# Fitting an antibody to a UPF0235 protein

The chain of UPF0235 protein EYC69_13265, from Bacteroidota, ends in a glutamate. That residue sat at one edge of the site for this antibody Fv, which also covered a helical patch and a β-strand.

Target: MTLFVRIKPNQRLDLIERVNNEWQIRLKAPAVDGKANDHLLTFLSQVLNLPKAAILIKRGHSSRMKYLEINATTDYVLGKLEALVNE

Starting Fv: VH: QVQLQESGPGLVKPSETLSLTCTVSGGSLSGYLWSWIRQPPGKGLEWIGYILGDVYANYNPSLKSRVTISVDTAKNQFSLNLNSVTAADTAVYYCARGSPPTPIVAGGGRRLEVWGQGTPVTVSS VL: DIVMTQSPLSLPVTPGEPASMSCRSSQSLLLINGKNPLDWYLQKPGQSPQLLIYLASNRFSGVSDRFSGSGSGTNFTLKISRVEAEDVGVYYCMQRLDSPPTFGPGTKVDIK

Predicted complex (target, then binder):
């Protein structure tokens, strides 16, 4: 499935948020592309309970706006996010 | 066990700022959604907003232009400021902890597992 | 905003008898995972609210098994299998699907 996310680096916590029908992700990592991108994949791997290799940055490697390709169904990914929101 | 206690002035003049503090004991602020809720006399409950750490706050759109929620980590407290009050802001004000801790915020937040005792506030001349 | 309604607004009860109350939402609360982010709170006279039920049907820790929640989508029910004097107060439902989270107007439970 494909997920569009907006990234905010240099934050005091790692956090996924829903803003204006978009997914936004705050990351503790610095704004240096390689570090922020690696931190993003590690964070999402833990949150979604998927292997890190299942999550690819398809577009936007040097951009704060990223298209992710996730090797899982839309129902799994969105269901996992909903379950965490509504615990 | 975690306990919450509201404090602040019980009487505020119209057009002034209502300032309340919630003191948290027996636990850390970290990871939880910390909320303010109010109840006008003889009426139901209205959610004001919540804060996660000192970085993310979400407010009821009906109050958003007048409300600020903030955290003082050193004192283990979070606070409510409501500007330009009127008689319609007369209520009992509650602080509450949204549990469990979360890596994600969307929608209406967490269930409110722990509440303060409430503090009555009257807006009057 | 999602509007929550409750019925009845006043519920006189006899100790030892069952009681039942309803909560309705202006739109479905049902998630893809089958959960409904609908919580129930009790406010006893002179006290702050306390959590009873979360996600429509889960009892919060320490809540008596006399309380049960059910329902899905737009229609939810709280039941007390055998009413006790300490159950007196106002019962609020709350949706947390969308921001702002919103409460119903409450069902006031009193002894006859």
């Amino acid at each position: 499935m494909t997920l569009f996310v907006r990234i905010k680096p240099n934050q005091r916590l790692d956090l996924i948020e829903r803003v204006n029908n978009e997914w936004q992700i705050r990351l503790k990592a610095p704004a240096v592309d390689g570090k922020a991108n690696d931190h993003l994949l590690t964070f999402l791997s833990q949150v979604l309970n998927l292997p890190k290799a299942a999550i690819l940055i398809k577009r936007g490697h040097s951009s704060r706006m990223k298209y992710l390709e996730i090797n899982a169904t839309t129902d799994y990914v969105l269901g996992k996010l909903e379950a965490l929101v509504n615990e | 066990q975690v306990q919450l206690q509201e404090s602040g002035p019980g009487l505020v003049k119209p057009s002034e700022t209502l300032s309340l503090t919630c003191t948290v004991s027996g636990g850390s602020l970290s990871g939880y959604l910390w909320s303010w809720i109010r109840q006008p006399p003889g009426k139901g409950l209205e959610w004001i907003g919540y804060i996660l750490g000192d970085v993310y706050a979400n407010y009821n759109p009906s109050l958003k232009s007048r409300v600020t929620i903030s955290v003082d980590t050193a004192k283990n407290q979070f606070s409510l400021n409501l500007n330009s009050v009127t008689a319609a802001d007369t209520a009992v004000y509650y602080c509450a902890r949204g549990s469990p801790p979360t890596p994600i915020v969307a929608g209406g937040g967490r269930r409110l597992e722990v509440w303060g005792q409430g503090t009555p506030v009257t807006v009057s001349s | 905003d999602i509007v929550m309604t409750q019925s009845p607004l006043s519920l006189p009860v006899t100790p030892g008898e069952p009681a039942s109350m309803s909560c309705r939402s202006s739109q479905s609360l049902l998630l893809i995972n089958g959960k409904n982010p609908l919580d129930w709170y009790l406010q006893k006279p002179g006290q702050s609210p306390q959590l009873l039920i979360y996600l429509a049907s889960n009892r919060f820790s320490g809540v008596s098994d006399r309380f049960s929640g059910s329902g899905s989508g737009t229609n939810f029910t709280l039941k007390i299998s055998r009413v006790e004097a300490e159950d007196v107060g106002v019962y609020y439902c709350m949706q947390r699907l969308d921001s702002p989270p919103t409460f119903g107007p409450g069902t006031k439970v009193d002894i006859k």

Numbering runs sequentially along each chain. The structures here were modeled, so every effect on binding is a prediction rather than a measurement. Each step mutated the current lead, initially the starting Fv, and was compared with it.

## Step 1: Heavy-chain R110W

Heavy-chain R110, in CDR-H3, formed a salt bridge with that terminal glutamate, target E87, and hydrogen-bonded to the backbone of target L84 and V85.

With tryptophan substituted, predicted affinity dropped sharply, and no reliable pose emerged. A rigid, neutral ring probably could not replace a flexible cation that reached both a carboxylate and backbone carbonyls.

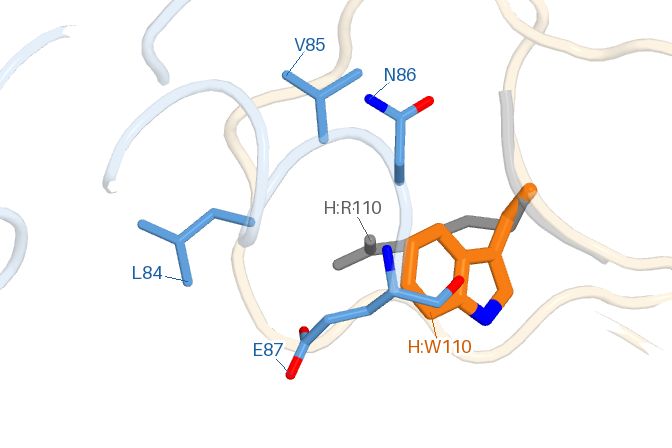
Heavy-chain R110W overlaid on the earlier pose near target L84–E87, with the old side chain gray, the new one orange and target residues blue. The close-ups each come from a single predicted structure, whose polar contacts are dashed; only those that persist from model to model count as bonds in the text.

## Step 2: Heavy-chain R110Q, light-chain L55H

This step put glutamine in place of the same arginine and histidine in place of light-chain L55, which grazed target N86.

The pair appeared detrimental to modeled binding and left the pose uncertain. Glutamine can donate hydrogen bonds but lacks arginine's charge and reach, a plausible cost, though L55H may have contributed.

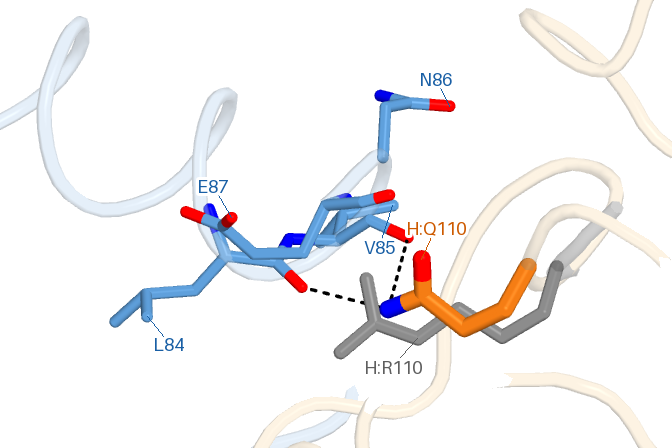
Heavy-chain R110Q beside target L84–E87.

## Step 3: Heavy-chain Y56P and R110V

Heavy-chain Y56, in CDR-H2, rested against target E17. It became proline, while R110 became valine.

The predicted change was a large decrease in binding, with no trustworthy placement. Valine offered none of arginine's polar contacts, and proline may also have distorted CDR-H2.

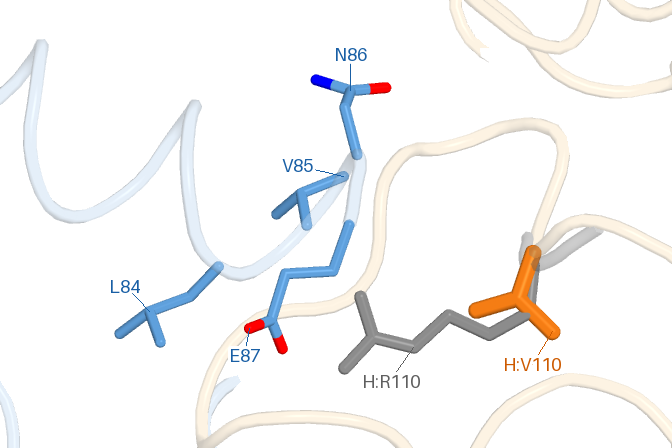
Heavy-chain R110V overlaid on the earlier pose near target L84–E87.

## Step 4: Heavy-chain P100V, light-chain L55S

Heavy-chain P100 lay against target E87, and light-chain L55 brushed target N86.

With valine and serine in place, predicted binding fell and the docking became doubtful. Losing proline may have loosened CDR-H3, but the two effects could not be separated.

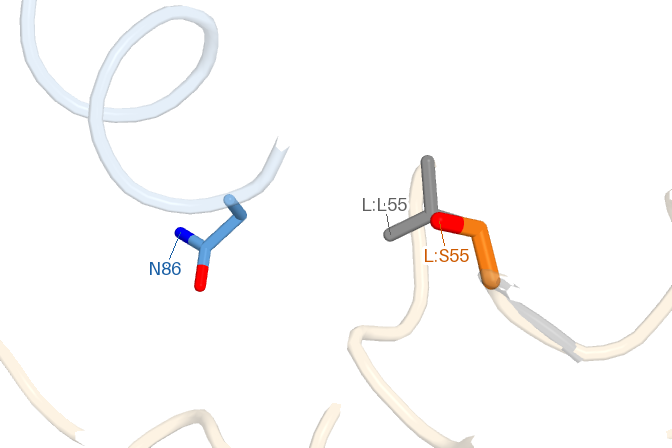
Light-chain L55S overlaid on the earlier pose near target N86.

## Step 5: Heavy-chain A106L

The methyl group of heavy-chain A106 nestled against target R18 and V85.

Modeled binding held steady versus the current lead, and the mutation was not kept. Leucine touched the same residues. Heavy-chain Y56 gained a hydrogen bond to target E17, but R110 on that chain lost its bond to target L84, among other exchanges that apparently balanced out.

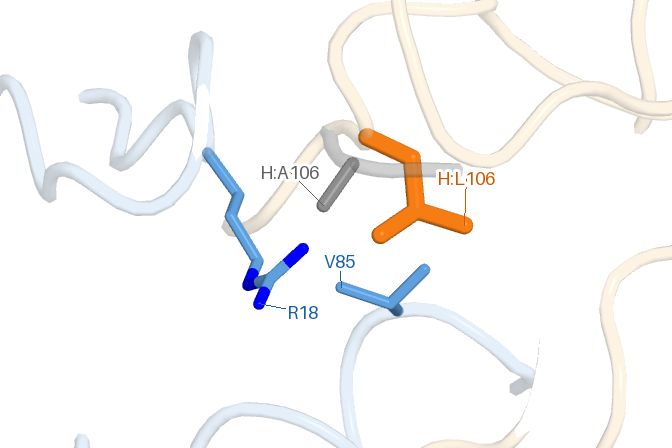
Heavy-chain A106L beside target R18 and V85.

## Step 6: Heavy-chain Y56F and A106P

Heavy-chain Y56, next to target E17, lost its hydroxyl, while A106, next to target R18 and V85, became proline.

Given both mutations, affinity was expected to decrease, and the pose was unresolved. Phenylalanine cannot hydrogen-bond to a glutamate, and proline restricts the backbone; either could have mattered.

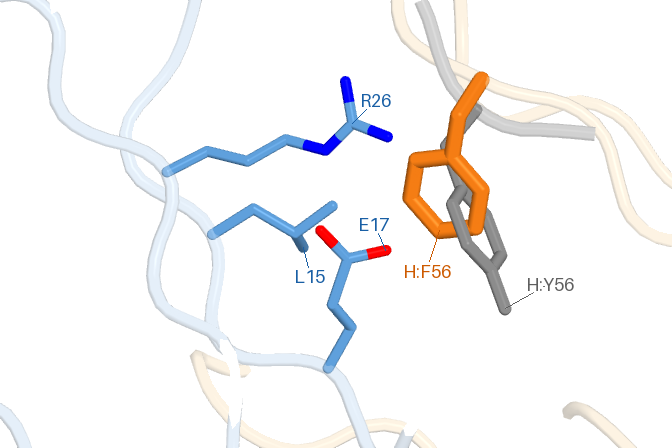
Heavy-chain Y56F overlaid on the earlier pose near target L15, E17 and R26.

## Step 7: Heavy-chain T102S

Heavy-chain T102 made only glancing contact with target L15 and L84.

Serine appeared harmful to predicted binding, and the model found no dependable pose. Such faint contacts did not explain the loss.

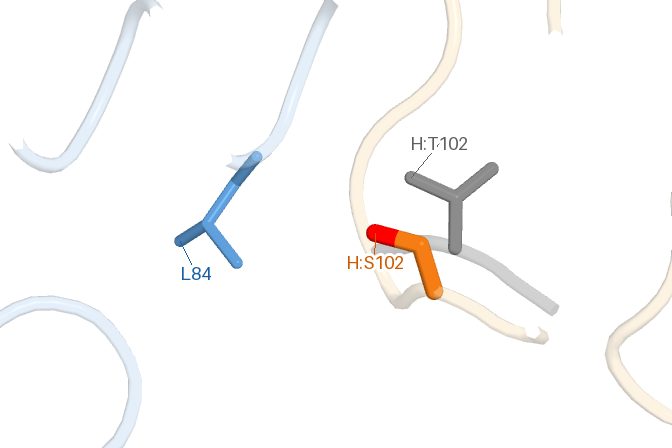
Heavy-chain T102S beside target L84.

## Step 8: Heavy-chain V55I and V105F

Heavy-chain V55 touched target L13. Heavy-chain V105 sat against target L15 and E17 and paired its backbone with target I16 and R18.

The computed effect was weaker binding, with an uncertain placement. Both replacements added hydrophobic bulk, which may have disturbed the fit along the target strand.

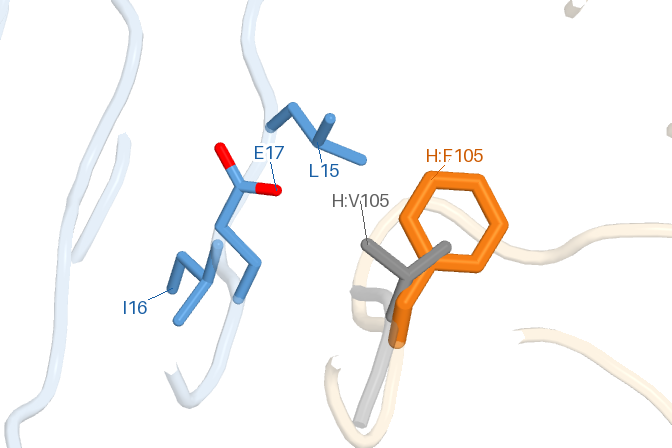
Heavy-chain V105F beside target L15, I16 and E17.

## Step 9: Heavy-chain P103V, light-chain L55P

Heavy-chain P103 leaned on target F43 and shared a backbone hydrogen bond with target I16. Light-chain L55 skimmed target N86.

With both changed, predicted binding fell steeply and no convincing pose remained. Removing one proline and introducing another could have reshaped two loops at once.

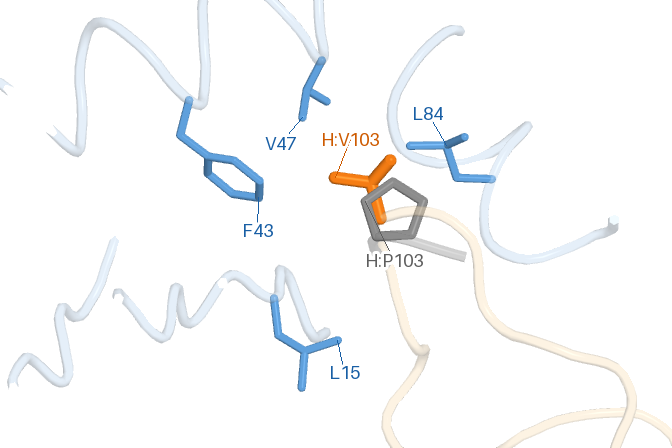
Heavy-chain P103V among target L15, F43, V47 and L84.

## Step 10: Heavy-chain R111H

Heavy-chain R111 hydrogen-bonded to the backbone of target E87.

With histidine there, modeled binding deteriorated versus the current lead, and the orientation was unclear. Shorter and mostly neutral, histidine was probably a poorer partner for the target's acidic end.

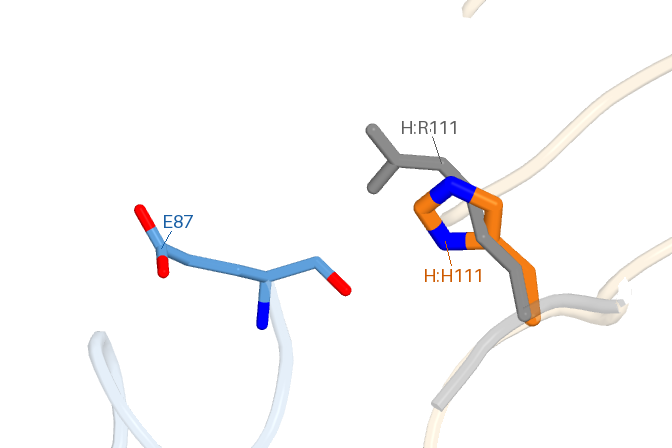
Heavy-chain R111H overlaid on the earlier pose near target E87.

## Step 11: Heavy-chain P103F, light-chain N33Y

Aromatic rings replaced heavy-chain P103, which contacted target I16 and F43, and light-chain N33, which lightly touched target G79, E82 and A83.

For this pair, affinity was predicted to decrease, and the complex could not be placed reliably. As in step 9, proline may have been shaping CDR-H3, though tyrosine could also have crowded the target helix.

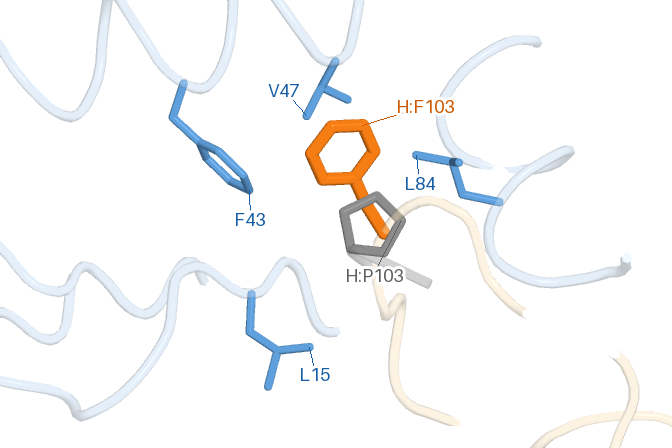
Heavy-chain P103F among target L15, F43, V47 and L84.

## Step 12: Heavy-chain V105H, light-chain N33S

Histidine replaced heavy-chain V105, which lay along target L15–R18, and serine replaced light-chain N33, at the fringe of the helix around target E82.

The pair appeared beneficial to modeled binding and became the current lead. The pose shifted. H105 kept the contact with target L15 and the backbone bond to I16, while S33 just grazed target E82. Heavy-chain Y56 gained a hydrogen bond to target E17 and packing against L13 and R26, whereas heavy-chain P103 left target I16 and F43. The new seating may explain the gain, which could not be assigned to either mutation alone.

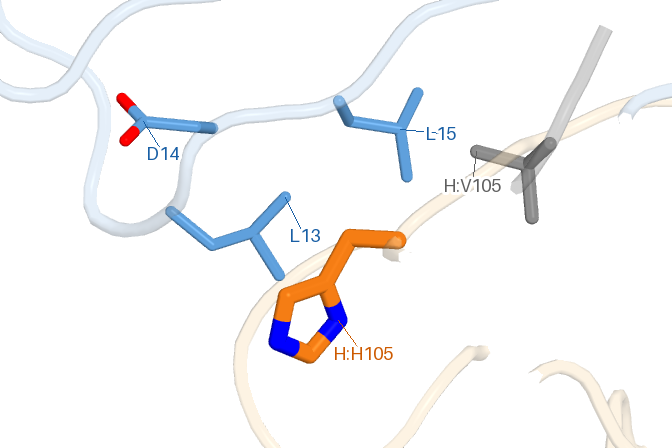
Heavy-chain V105H near target L13, D14 and L15, with the old binder overlaid on the new pose.

## Step 13: Light-chain L97Y

Light-chain L97, in CDR-L3, scarcely reached target R18 and N86.

The predicted change was an increase in binding, and tyrosine joined the current lead. Y97 packed against target R18, and its backbone hydrogen-bonded to both R18 and N86. Light-chain S33 and K35 also engaged target E87, through a hydrogen bond and a salt bridge respectively, as heavy-chain P100 and light-chain R96 let go of it. Aromatic rings pack well against arginine, and this one likely helped seat the light chain.

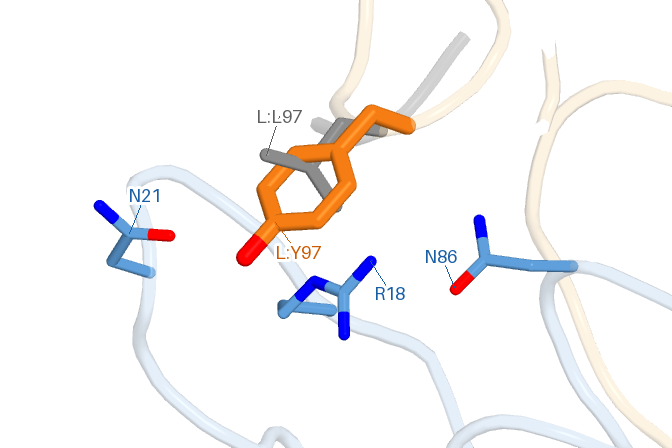
Light-chain L97Y among target R18, N21 and N86.

## Step 14: Light-chain K35N and P37R

Light-chain K35 now held a salt bridge with target E87, and P37 rested on target N86.

With asparagine and arginine installed, predicted binding plunged and the pose lost its definition. Asparagine could not keep the salt bridge, and a bulky arginine in place of proline may have disrupted CDR-L1.

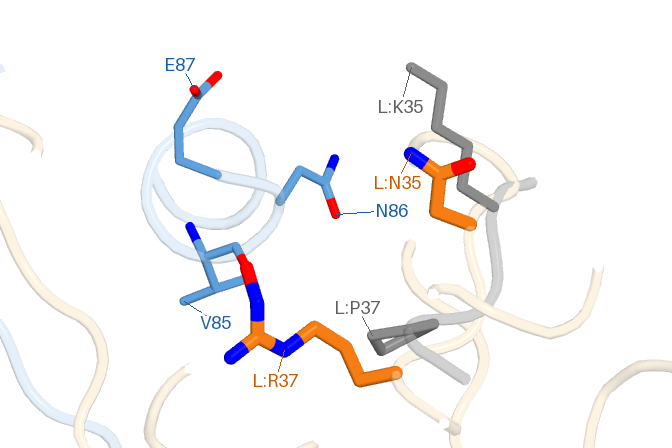
Light-chain K35N and P37R beside target V85, N86 and E87.

## Step 15: Heavy-chain I104T, light-chain L31M

In the current lead, heavy-chain I104 packed against target F43 and V47, and light-chain L31 against target E82 and N86.

Computed binding slipped below that of the current lead. M31 kept leucine's contacts, but T104 left the hydrophobic patch and only brushed target L13–L15. Light-chain S33 and K35 also lost target E87. A smaller, polar residue plausibly suited the patch less well, although I104T was not tested alone.

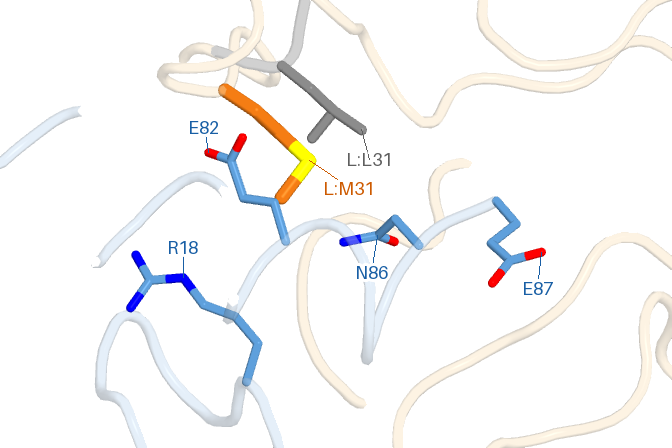
Light-chain L31M among target R18, E82, N86 and E87.

## Step 16: Heavy-chain E113A, light-chain D98N

Heavy-chain E113 had no consistent target contact, while light-chain D98 hydrogen-bonded to the backbone of target N20.

With both acids neutralized, affinity was predicted to rise greatly, and this became the current lead. A113 still made no steady contact. N98 hydrogen-bonded to target R18 and N21, including the N21 backbone, and packed against N20 and N21. Heavy-chain H105 also gained a bond to the backbone of target D14. An amide both donates and accepts hydrogen bonds, which likely suited this polar turn. Shedding negative charge near a glutamate-rich site may have helped too, so the credit stayed with the pair.

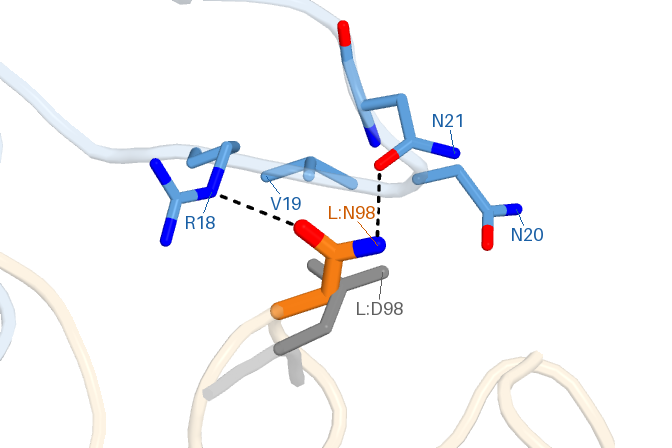
Light-chain D98N beside target R18–N21.

## Step 17: Heavy-chain Y56R, light-chain Y97D

Heavy-chain Y56 hydrogen-bonded to target E17 and packed against L13, L15 and R26. Light-chain Y97 lay on target R18, with backbone bonds to R18 and N86.

The pair appeared severely detrimental to modeled binding. R56 kept only the packing on target L13 and brought its positive charge close to target R26. D97 hardly touched target R18 or N86, despite a charge complementary to R18. Lost ring packing and charge repulsion were the likely costs.

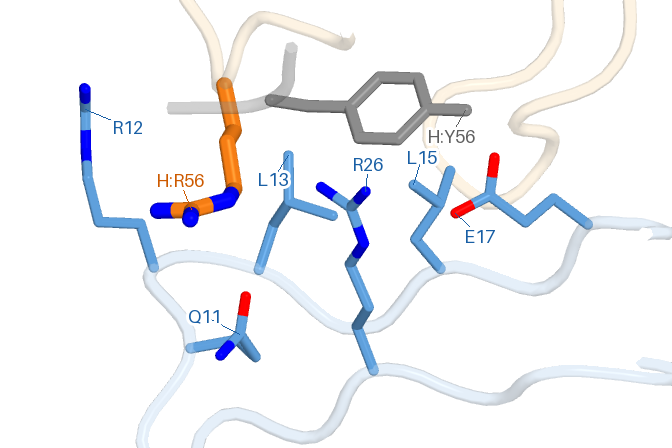
Heavy-chain Y56R among target Q11, R12, L13, L15, E17 and R26.

## The resulting design

The best design came from step 16, carrying heavy-chain V105H and E113A with light-chain N33S, L97Y and D98N. It had a confidently modeled interface and was predicted to bind far better than the starting Fv.

Final Fv: VH: QVQLQESGPGLVKPSETLSLTCTVSGGSLSGYLWSWIRQPPGKGLEWIGYILGDVYANYNPSLKSRVTISVDTAKNQFSLNLNSVTAADTAVYYCARGSPPTPIHAGGGRRLAVWGQGTPVTVSS VL: DIVMTQSPLSLPVTPGEPASMSCRSSQSLLLISGKNPLDWYLQKPGQSPQLLIYLASNRFSGVSDRFSGSGSGTNFTLKISRVEAEDVGVYYCMQRYNSPPTFGPGTKVDIK

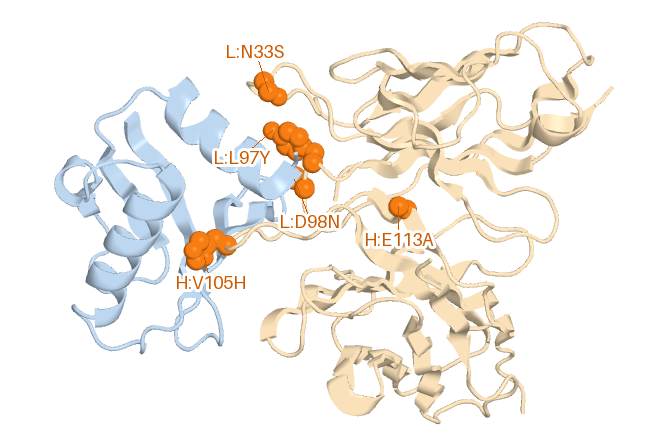
The final complex, with the target pale blue, the binder pale orange and the mutated side chains as orange spheres.

## What this target wants

At the target's C-terminal end, the predictions favored long, positively charged side chains. In the final model, heavy-chain R110 bonded to the backbone of target L84 and V85, and light-chain K35 paired with target E87. Light-chain L31, I32 and P37 supplied nonpolar packing along the neighboring helix.

Along the target strand, they favored tyrosines at heavy-chain 56, bridging target L13, L15, E17 and R26, and at light-chain 97, against target R18. Heavy-chain H105 paired its backbone with target I16 and ended up covering F43 and V47. At the target's N20–N21 turn, the preferred design offered a neutral amide at light-chain 98, together with alanine at heavy-chain 113.

The predictions argued against replacing heavy-chain R110 or R111, or shortening T102. With less certainty, since these changes came in pairs, they also disfavored adding or removing loop prolines, making heavy-chain I104 polar, losing light-chain K35, and trading the two tyrosines for charged residues, especially a cation beside target R26.